# A nanobody at the helical face of an inositol monophosphatase family protein

A glutamate stood out on one helix of the target, a charged hydrogen-bond acceptor right beside a patch of leucine, valine and alanine. The target was an inositol monophosphatase family protein from Nocardioidaceae, possibly a single domain of it, and the binder was a nanobody. All structures and binding outcomes here were computed, and none was checked by experiment.

Target sequence: MPLTTDAVMELMQSVAAEVITPRFRSLSQSQIHEKKPGDLVTVADREAEALLTRALQDAYPEAVILGEEHYAESPSLMGKFRAAGHGFTVDPVDGTKNFVNGSKDHAVMIAEVLDGVTVRGWIWQPEHGQAWVAERGGGVR

Starting nanobody: QVQLVESGGGLVQPGRSLRLSCAASGYTIRFFTLAWYRQAPGKQRELVASIGSGGSTNYADSVKGRFTISRDNGKNTVYLQMNSLKPEDTAVYYCNVRGSDYWGQGTQVTVSS

Folding the sequences together gives this model.
């Protein structure tokens, strides 16, 4: 296991501090895009996804990293994700509408999947200072 | 391929200084805690110092006030400045990305008159 559960949480918190938190209630209109009616993406989403994906890929060269925005641009990624047997899903700003509207109720979310089974999960809420992690066979903390 | 390479060790007299470097490649260190450990012959590896992604530092009691850990994310490198060296600081020094399997090969520090 190249990265412990705590190391992945540190990654999420560090990326959030660098590219998500500075944009909370500080976005310009050009930094907010509507992909479909009601489906928003911001510069914070794109940058956080890129940084999280790169760090996970460096640590797990054989894994497929399924980022929300990457999947939207390349739907065949889901097939690669299933075929790889080991992957991570990345949702860099879960609750983008809340984020855009200045609500603290948004989160960074990652899940590790091995052969179709989620084996580790992470949630970090930067504006609440709340972190949750779960491991297969362990409790939530 | 992730690599961590330590350098800067050597033989020095007590009271002198050394500066250790650990250069990382194939992996960005900027989002992670970096640590220096040491292992003397016949002893277990022990934490010497750590520096968080935000710059917070922690030191073993035996080195506080004498050693300083720092990082340069632009050079993907972590440092250990070791002042007022004592014979009991003699060990192989290793760098590590905390929470990972990534370790350097180690660099020998020998403090002897």
């Amino acid at each position: 296991m190249p990265l412990t559960t705590d190391a992945v949480m540190e990654l999420m918190q560090s990326v959030a501090a660098e590219v998500i938190t500075p944009r909370f209630r500080s976005l310009s209109q050009s930094q907010i895009h509507e992909k479909k009616p009601g489906d928003l993406v911001t510069v914070a989403d794109r940058e956080a996804e890129a940084l999280l994906t790169r760090a996970l890929q460096d640590a797990y060269p054989e894994a497929v990293i399924l980022g929300e925005e990457h999947y939207a641009e390349s739907p065949s990624l889901m097939g690669k994700f299933r075929a790889a047997g080991h992957g991570f899903t990345v949702d860099p700003v879960d609750g983008t509408k809340n984020f855009v509207n200045g609500s603290k109720d948004h989160a960074v979310m990652i899940a590790e999947v091995l052969d179709g089974v989620t084996v580790r999960g992470w949630i970090w809420q930067p504006e609440h200072g709340q972190a949750w992690v779960a491991e297969r066979g362990g409790g939530v903390r | 391929q992730v690599q961590l390479v330590e350098s800067g060790g050597g033989l020095v007299q007590p009271g002198r200084s050394l500066r250790l470097s650990c250069a990382a490649s194939g992996y960005t260190i900027r989002f992670f805690t970096l640590a220096w450990y040491r292992q003397a012959p016949g002893k277990q590896r022990e934490l010497v110092a750590s520096i968080g992604s935000g710059g917070s530092t922690n030191y073993a009691d035996s080195v506080k006030g004498r050693f300083t850990i720092s990082r340069d994310n632009g050079k993907n490198t972590v440092y250990l400045q070791m002042n007022s060296l004592k014979p009991e600081d003699t060990a192989v020094y290793y760098c590590n990305v905390r929470g990972s399997d990534y370790w350097g090969q180690g660099t020998q520090v020998t403090v002897s008159s």

That glutamate, target E10, initially accepted hydrogen bonds from the nanobody's T33 in CDR1 and S53 in CDR2. Below, residues belong to the nanobody unless marked as the target's.

In CDR1, F31 lay against target L11, S14, V15 and L51, while F32 covered target L3, A7 and L11. R30 formed a salt bridge with target E18. In CDR3, G99 was hydrogen bonded to target T4, backbone to backbone. Each step applied one or more swaps to the running best.

## CDR3 and the target's N-terminal segment

Step 1, Y102F, was predicted to improve binding. The tyrosine in CDR3 had only grazed target D58 and A59, whereas the phenylalanine settled against target P2 and A59. Next door, D101 gained hydrogen bonds to the backbone of target M1 and P2, and in CDR1, Y27 gained contact with target A59. Removing the hydroxyl probably let the ring sit more comfortably among nonpolar neighbours. Y102F was carried forward.

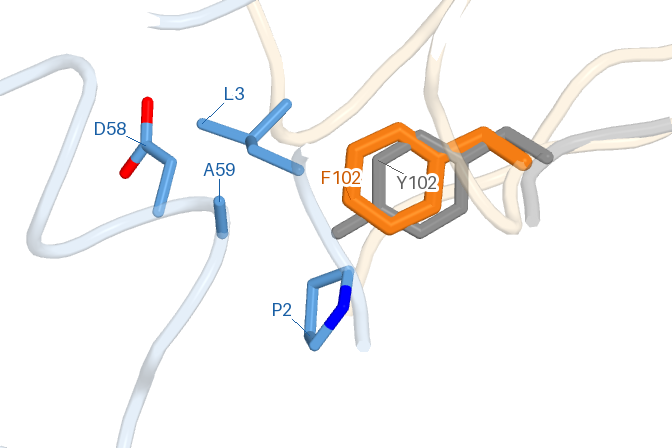
Y102F beside target P2, L3, D58 and A59, with the old side chain in gray, the new one in orange and target residues in blue. The close-ups each come from a single predicted structure, whose polar contacts are dashed; the discussion ignores those that don't recur across predictions.

Step 2 paired the CDR3 swaps G99T/D101S and ranked lower. T99 kept the backbone bonding to target T4 and added packing and a side-chain hydrogen bond there. S101, however, gave up the aspartate's hydrogen bonds and close contact with target M1 and P2. That loss could have outweighed the gain, but this step could not separate the two swaps, and neither was kept.

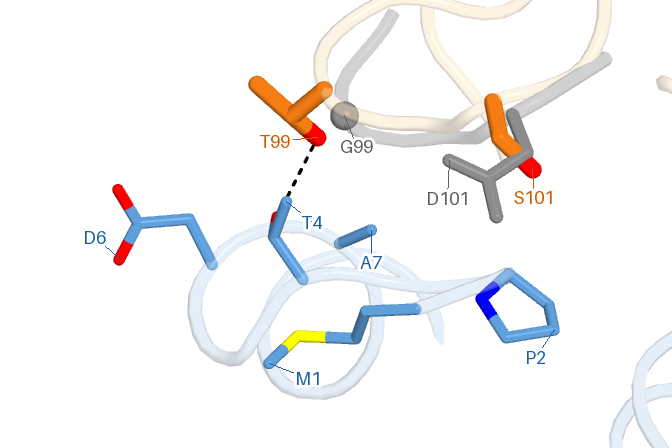
G99T/D101S with target M1, P2, T4, D6 and A7.

In step 3, S53V/G99T was predicted to bind far worse. In the running best, S53 now only brushed target E10 and S14, while G99 held the backbone of target T4. The variant could not be placed reliably on the target, so its contacts were unknown. Both swaps introduced branching close to the backbone, and either might have disturbed the fit.

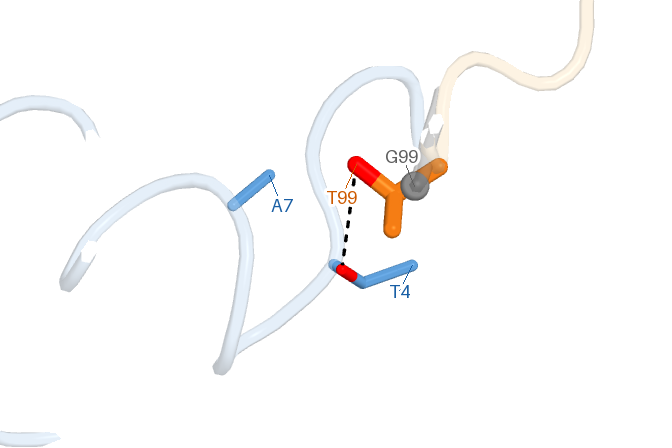
The G99T swap of S53V/G99T, with target T4 and A7.

Step 4, G99N, left predicted binding about the same. Asparagine preserved the glycine's backbone hydrogen bonds to target T4 and also rested against target T4 and A7. The position evidently had room for a side chain, but the extra contact brought no clear benefit, and glycine stayed.

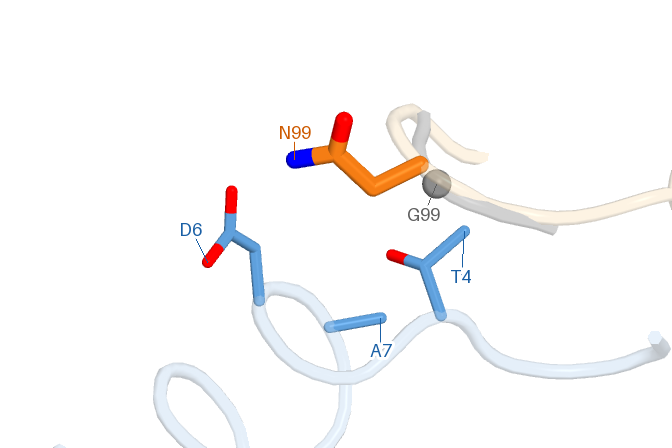
G99N with target T4, D6 and A7.

## CDR1 and CDR3 across the helical face

Step 5 made the swap G26R in CDR1 and ranked about level with the running best. Like the glycine, the arginine hardly reached target D58, and no salt bridge formed despite their opposite charges. Elsewhere, F31 gained contact with target E18 and D101 lost its packing against target M1. The swap was not retained.

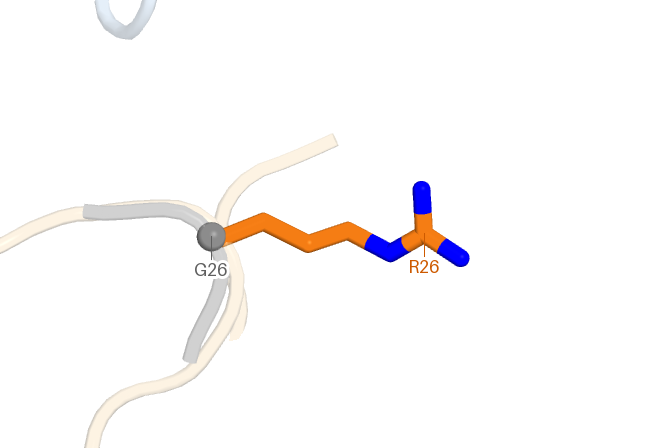
G26R, with no target residue near enough to be drawn.

With G99T alone, step 6 ranked far lower. Threonine touched target A7 and kept a backbone hydrogen bond to target T4, but the backbone-to-backbone pairing disappeared. D101 also lost its hydrogen bond to target M1 and its packing against target M1 and P2. Since asparagine had been tolerated, size alone was an unlikely cause. Threonine branches at its beta carbon, the first atom of the side chain, and this may have pushed CDR3 out of register.

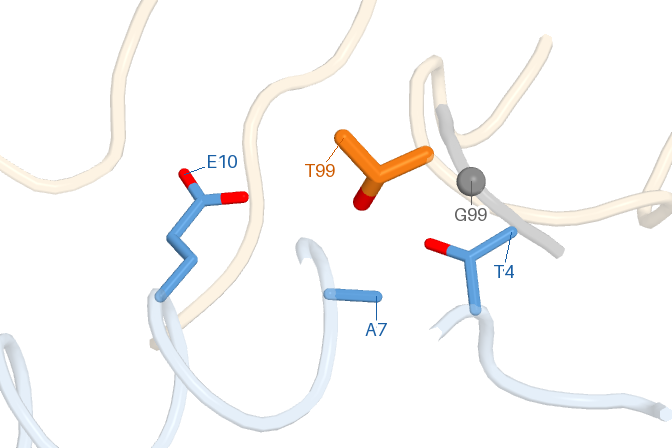
G99T with target T4, A7 and E10.

Step 7, T33N in CDR1, was predicted to impair binding severely. Threonine had engaged target E10 through both its side chain and a backbone hydrogen bond, and asparagine kept only the side-chain interaction. New contacts of F31 with target E18 and F32 with target A55 did not compensate. Threonine's short reach probably allowed its hydroxyl and backbone to meet the glutamate together.

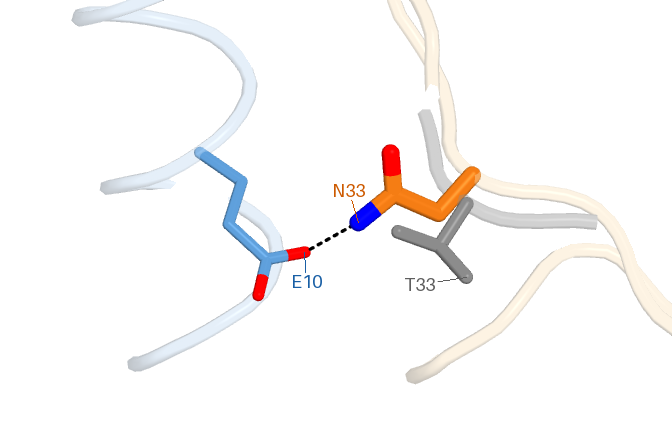
T33N with target E10.

R98L, the CDR3 swap of step 8, also ranked far lower. The arginine had made only glancing contact with target A7, and the leucine variant had no dependable modelled position on the target. Direct contacts did not explain so large a drop, although the arginine may have supported the shape of the loop.

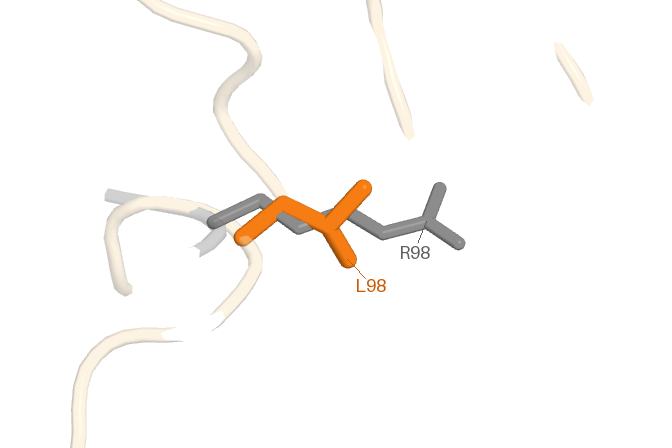
R98L laid onto the earlier design's pose, with no target residue near enough to be drawn.

Step 9 combined F31R/S53G and was predicted to bind much worse. F31 had occupied the largely nonpolar patch of target L11, S14, V15 and L51, while S53 had lightly touched target E10 and S14. No trustworthy arrangement of the complex emerged. Burying a charge among leucines and valine is costly, which made F31R the likelier cause, but added flexibility from glycine in CDR2 could have contributed.

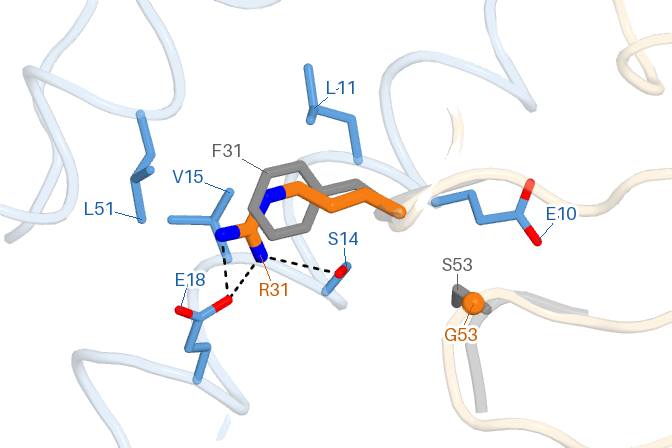
F31R/S53G with target E10, L11, S14, V15, E18 and L51.

In step 10, F102V was predicted to impair binding. Valine touched target M1 in place of the ring's partners, target P2 and A59. D101 lost its hydrogen bond and packing with target M1, and Y27 came away from target D58, although F32 gained contact with target A7. Valine was probably too short to span the gap between the target's N-terminal segment and its helix. Together with the tyrosine result, this suggested a need for a side chain both large and nonpolar.

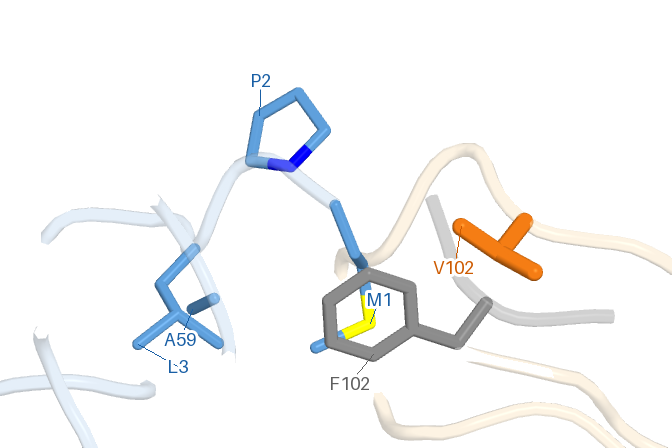
F102V with target M1, P2, L3 and A59.

Step 11, G26K, made no appreciable difference to predicted binding. Lysine, like glycine and arginine before it, stayed at the fringe of target D58. F31 gained a backbone hydrogen bond to target S14 and contact with target E18, while Y27 lost contact with target A59. A long, flexible cation again failed to pair with the aspartate, and the swap was set aside.

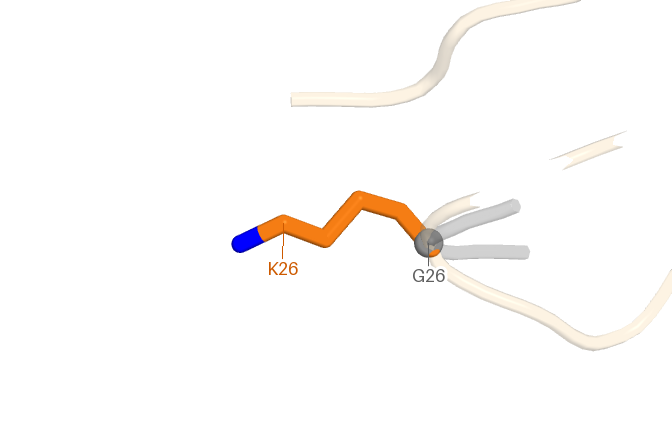
G26K, with no target residue within drawing distance.

Step 12 introduced Y27K/S100D, and the design ranked far lower. In CDR1, Y27 had lain against target D58 and A59, and in CDR3, S100 had skimmed target P2 and L3. The variant's placement was too uncertain to read contacts from. Losing the ring or putting a carboxylate near nonpolar residues might have hurt, but neither swap was tried alone.

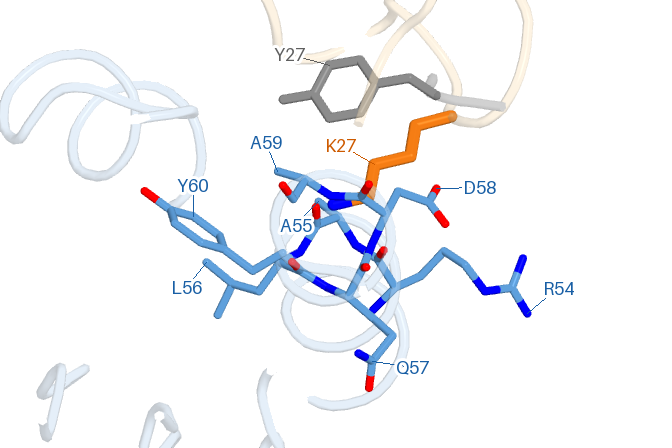
The Y27K swap of Y27K/S100D, laid onto the earlier design's pose, with target R54 through Y60.

The T33K variant of step 13 was predicted to bind worse. Although opposite in charge to target E10, lysine scarcely touched it, and the threonine's hydrogen bonds were gone. F31 gained contact with target E18, while D101 lost its packing against target M1. As with asparagine, the result suggested that this position depended on precise hydrogen-bond geometry. The running best still carried only Y102F.

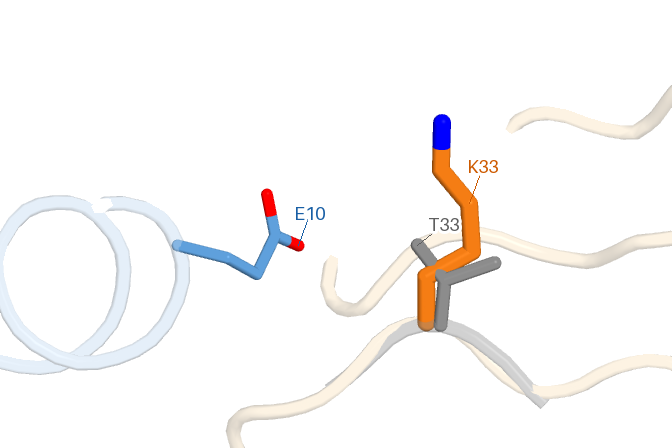
T33K with target E10.

## The edges of the interface

Step 14, Y27R/S53P, ranked higher. In CDR2, proline fitted against target E10 and S14, which serine had only brushed. In CDR1, arginine left the tyrosine's partners, target D58 and A59, and lay against target R54, bringing like charges close together. T28 gained packing with target R54 and A55, and F31 gained a backbone hydrogen bond to target S14.

Arginines can stack despite their charge, and proline can stiffen a loop, so either swap might have helped. One might also have masked a cost of the other. Both joined the running best.

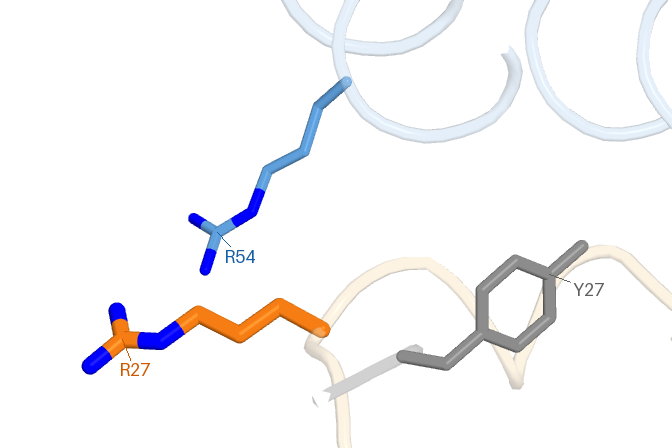
The Y27R swap of Y27R/S53P beside target R54, with the old binder laid onto the new pose.

In step 15, G99I was predicted to impair binding greatly. Glycine had still been paired with the backbone of target T4, whereas the isoleucine variant yielded no reliable complex. Isoleucine is beta-branched like threonine and unlike the tolerated asparagine, which supported the inference that bulk right beside the backbone suited this position poorly. Glycine was retained.

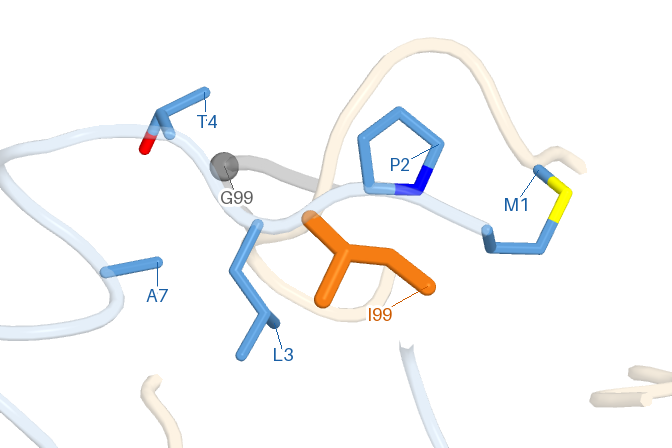
G99I with target M1, P2, L3, T4 and A7.

Step 16, G26T, gave a design predicted to bind better. Glycine had by then no consistent contact with the target, while threonine nestled against target D58 and hydrogen bonded to it. T28 also gained a hydrogen bond to target D58, and F32 gained contact with target A7. A short hydroxyl-bearing side chain seemed to meet the aspartate better than arginine or lysine had. Those swaps preceded Y27R/S53P, however, so the comparison was imperfect. G26T was kept.

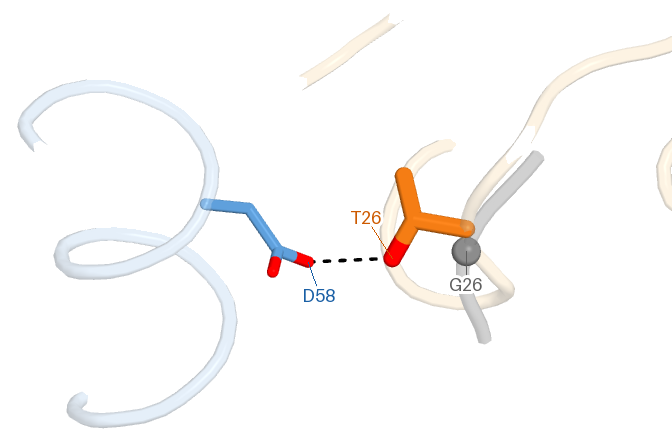
G26T with target D58.

## The interface as a whole

The overall best design carried G26T/Y27R/S53P/Y102F. It ranked far higher than the starting nanobody, and its interface was predicted with confidence.

Final nanobody: QVQLVESGGGLVQPGRSLRLSCAASTRTIRFFTLAWYRQAPGKQRELVASIGPGGSTNYADSVKGRFTISRDNGKNTVYLQMNSLKPEDTAVYYCNVRGSDFWGQGTQVTVSS

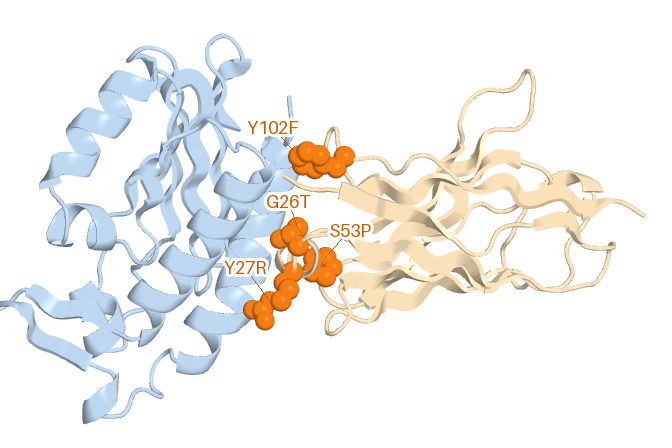
The whole final complex, with the target in pale blue, the binder in pale orange and the side chains that differ from the start as orange spheres.

The predictions favored a nonpolar centre bordered by closely fitted hydrogen bonds. The aromatic rings of F31 and F32 covered the patch around target L11, and R30 paired with target E18, although none of these was varied on its own. Target E10 was best served by threonine at position 33. At the target's N-terminus, the favored CDR3 had glycine at 99 for backbone pairing with target T4, aspartate at 101 against target M1 and P2, and phenylalanine at 102 bridging target P2 and A59. At the edge, the short hydroxyl-bearing T26 and T28 engaged target D58, with framework V2 alongside. P53 and R27 were supported only as a pair.

The predictions disfavored beta-branched residues at 99, asparagine or lysine at 33, valine or tyrosine at 102, and leucine in place of R98. They also argued against a charge at 31 and against Y27K/S100D, with the caution that this evidence came from paired swaps. Simply placing a positive side chain near target E10 or D58 brought no predicted gain, and at both carboxylates the preferred partner was a well-placed threonine.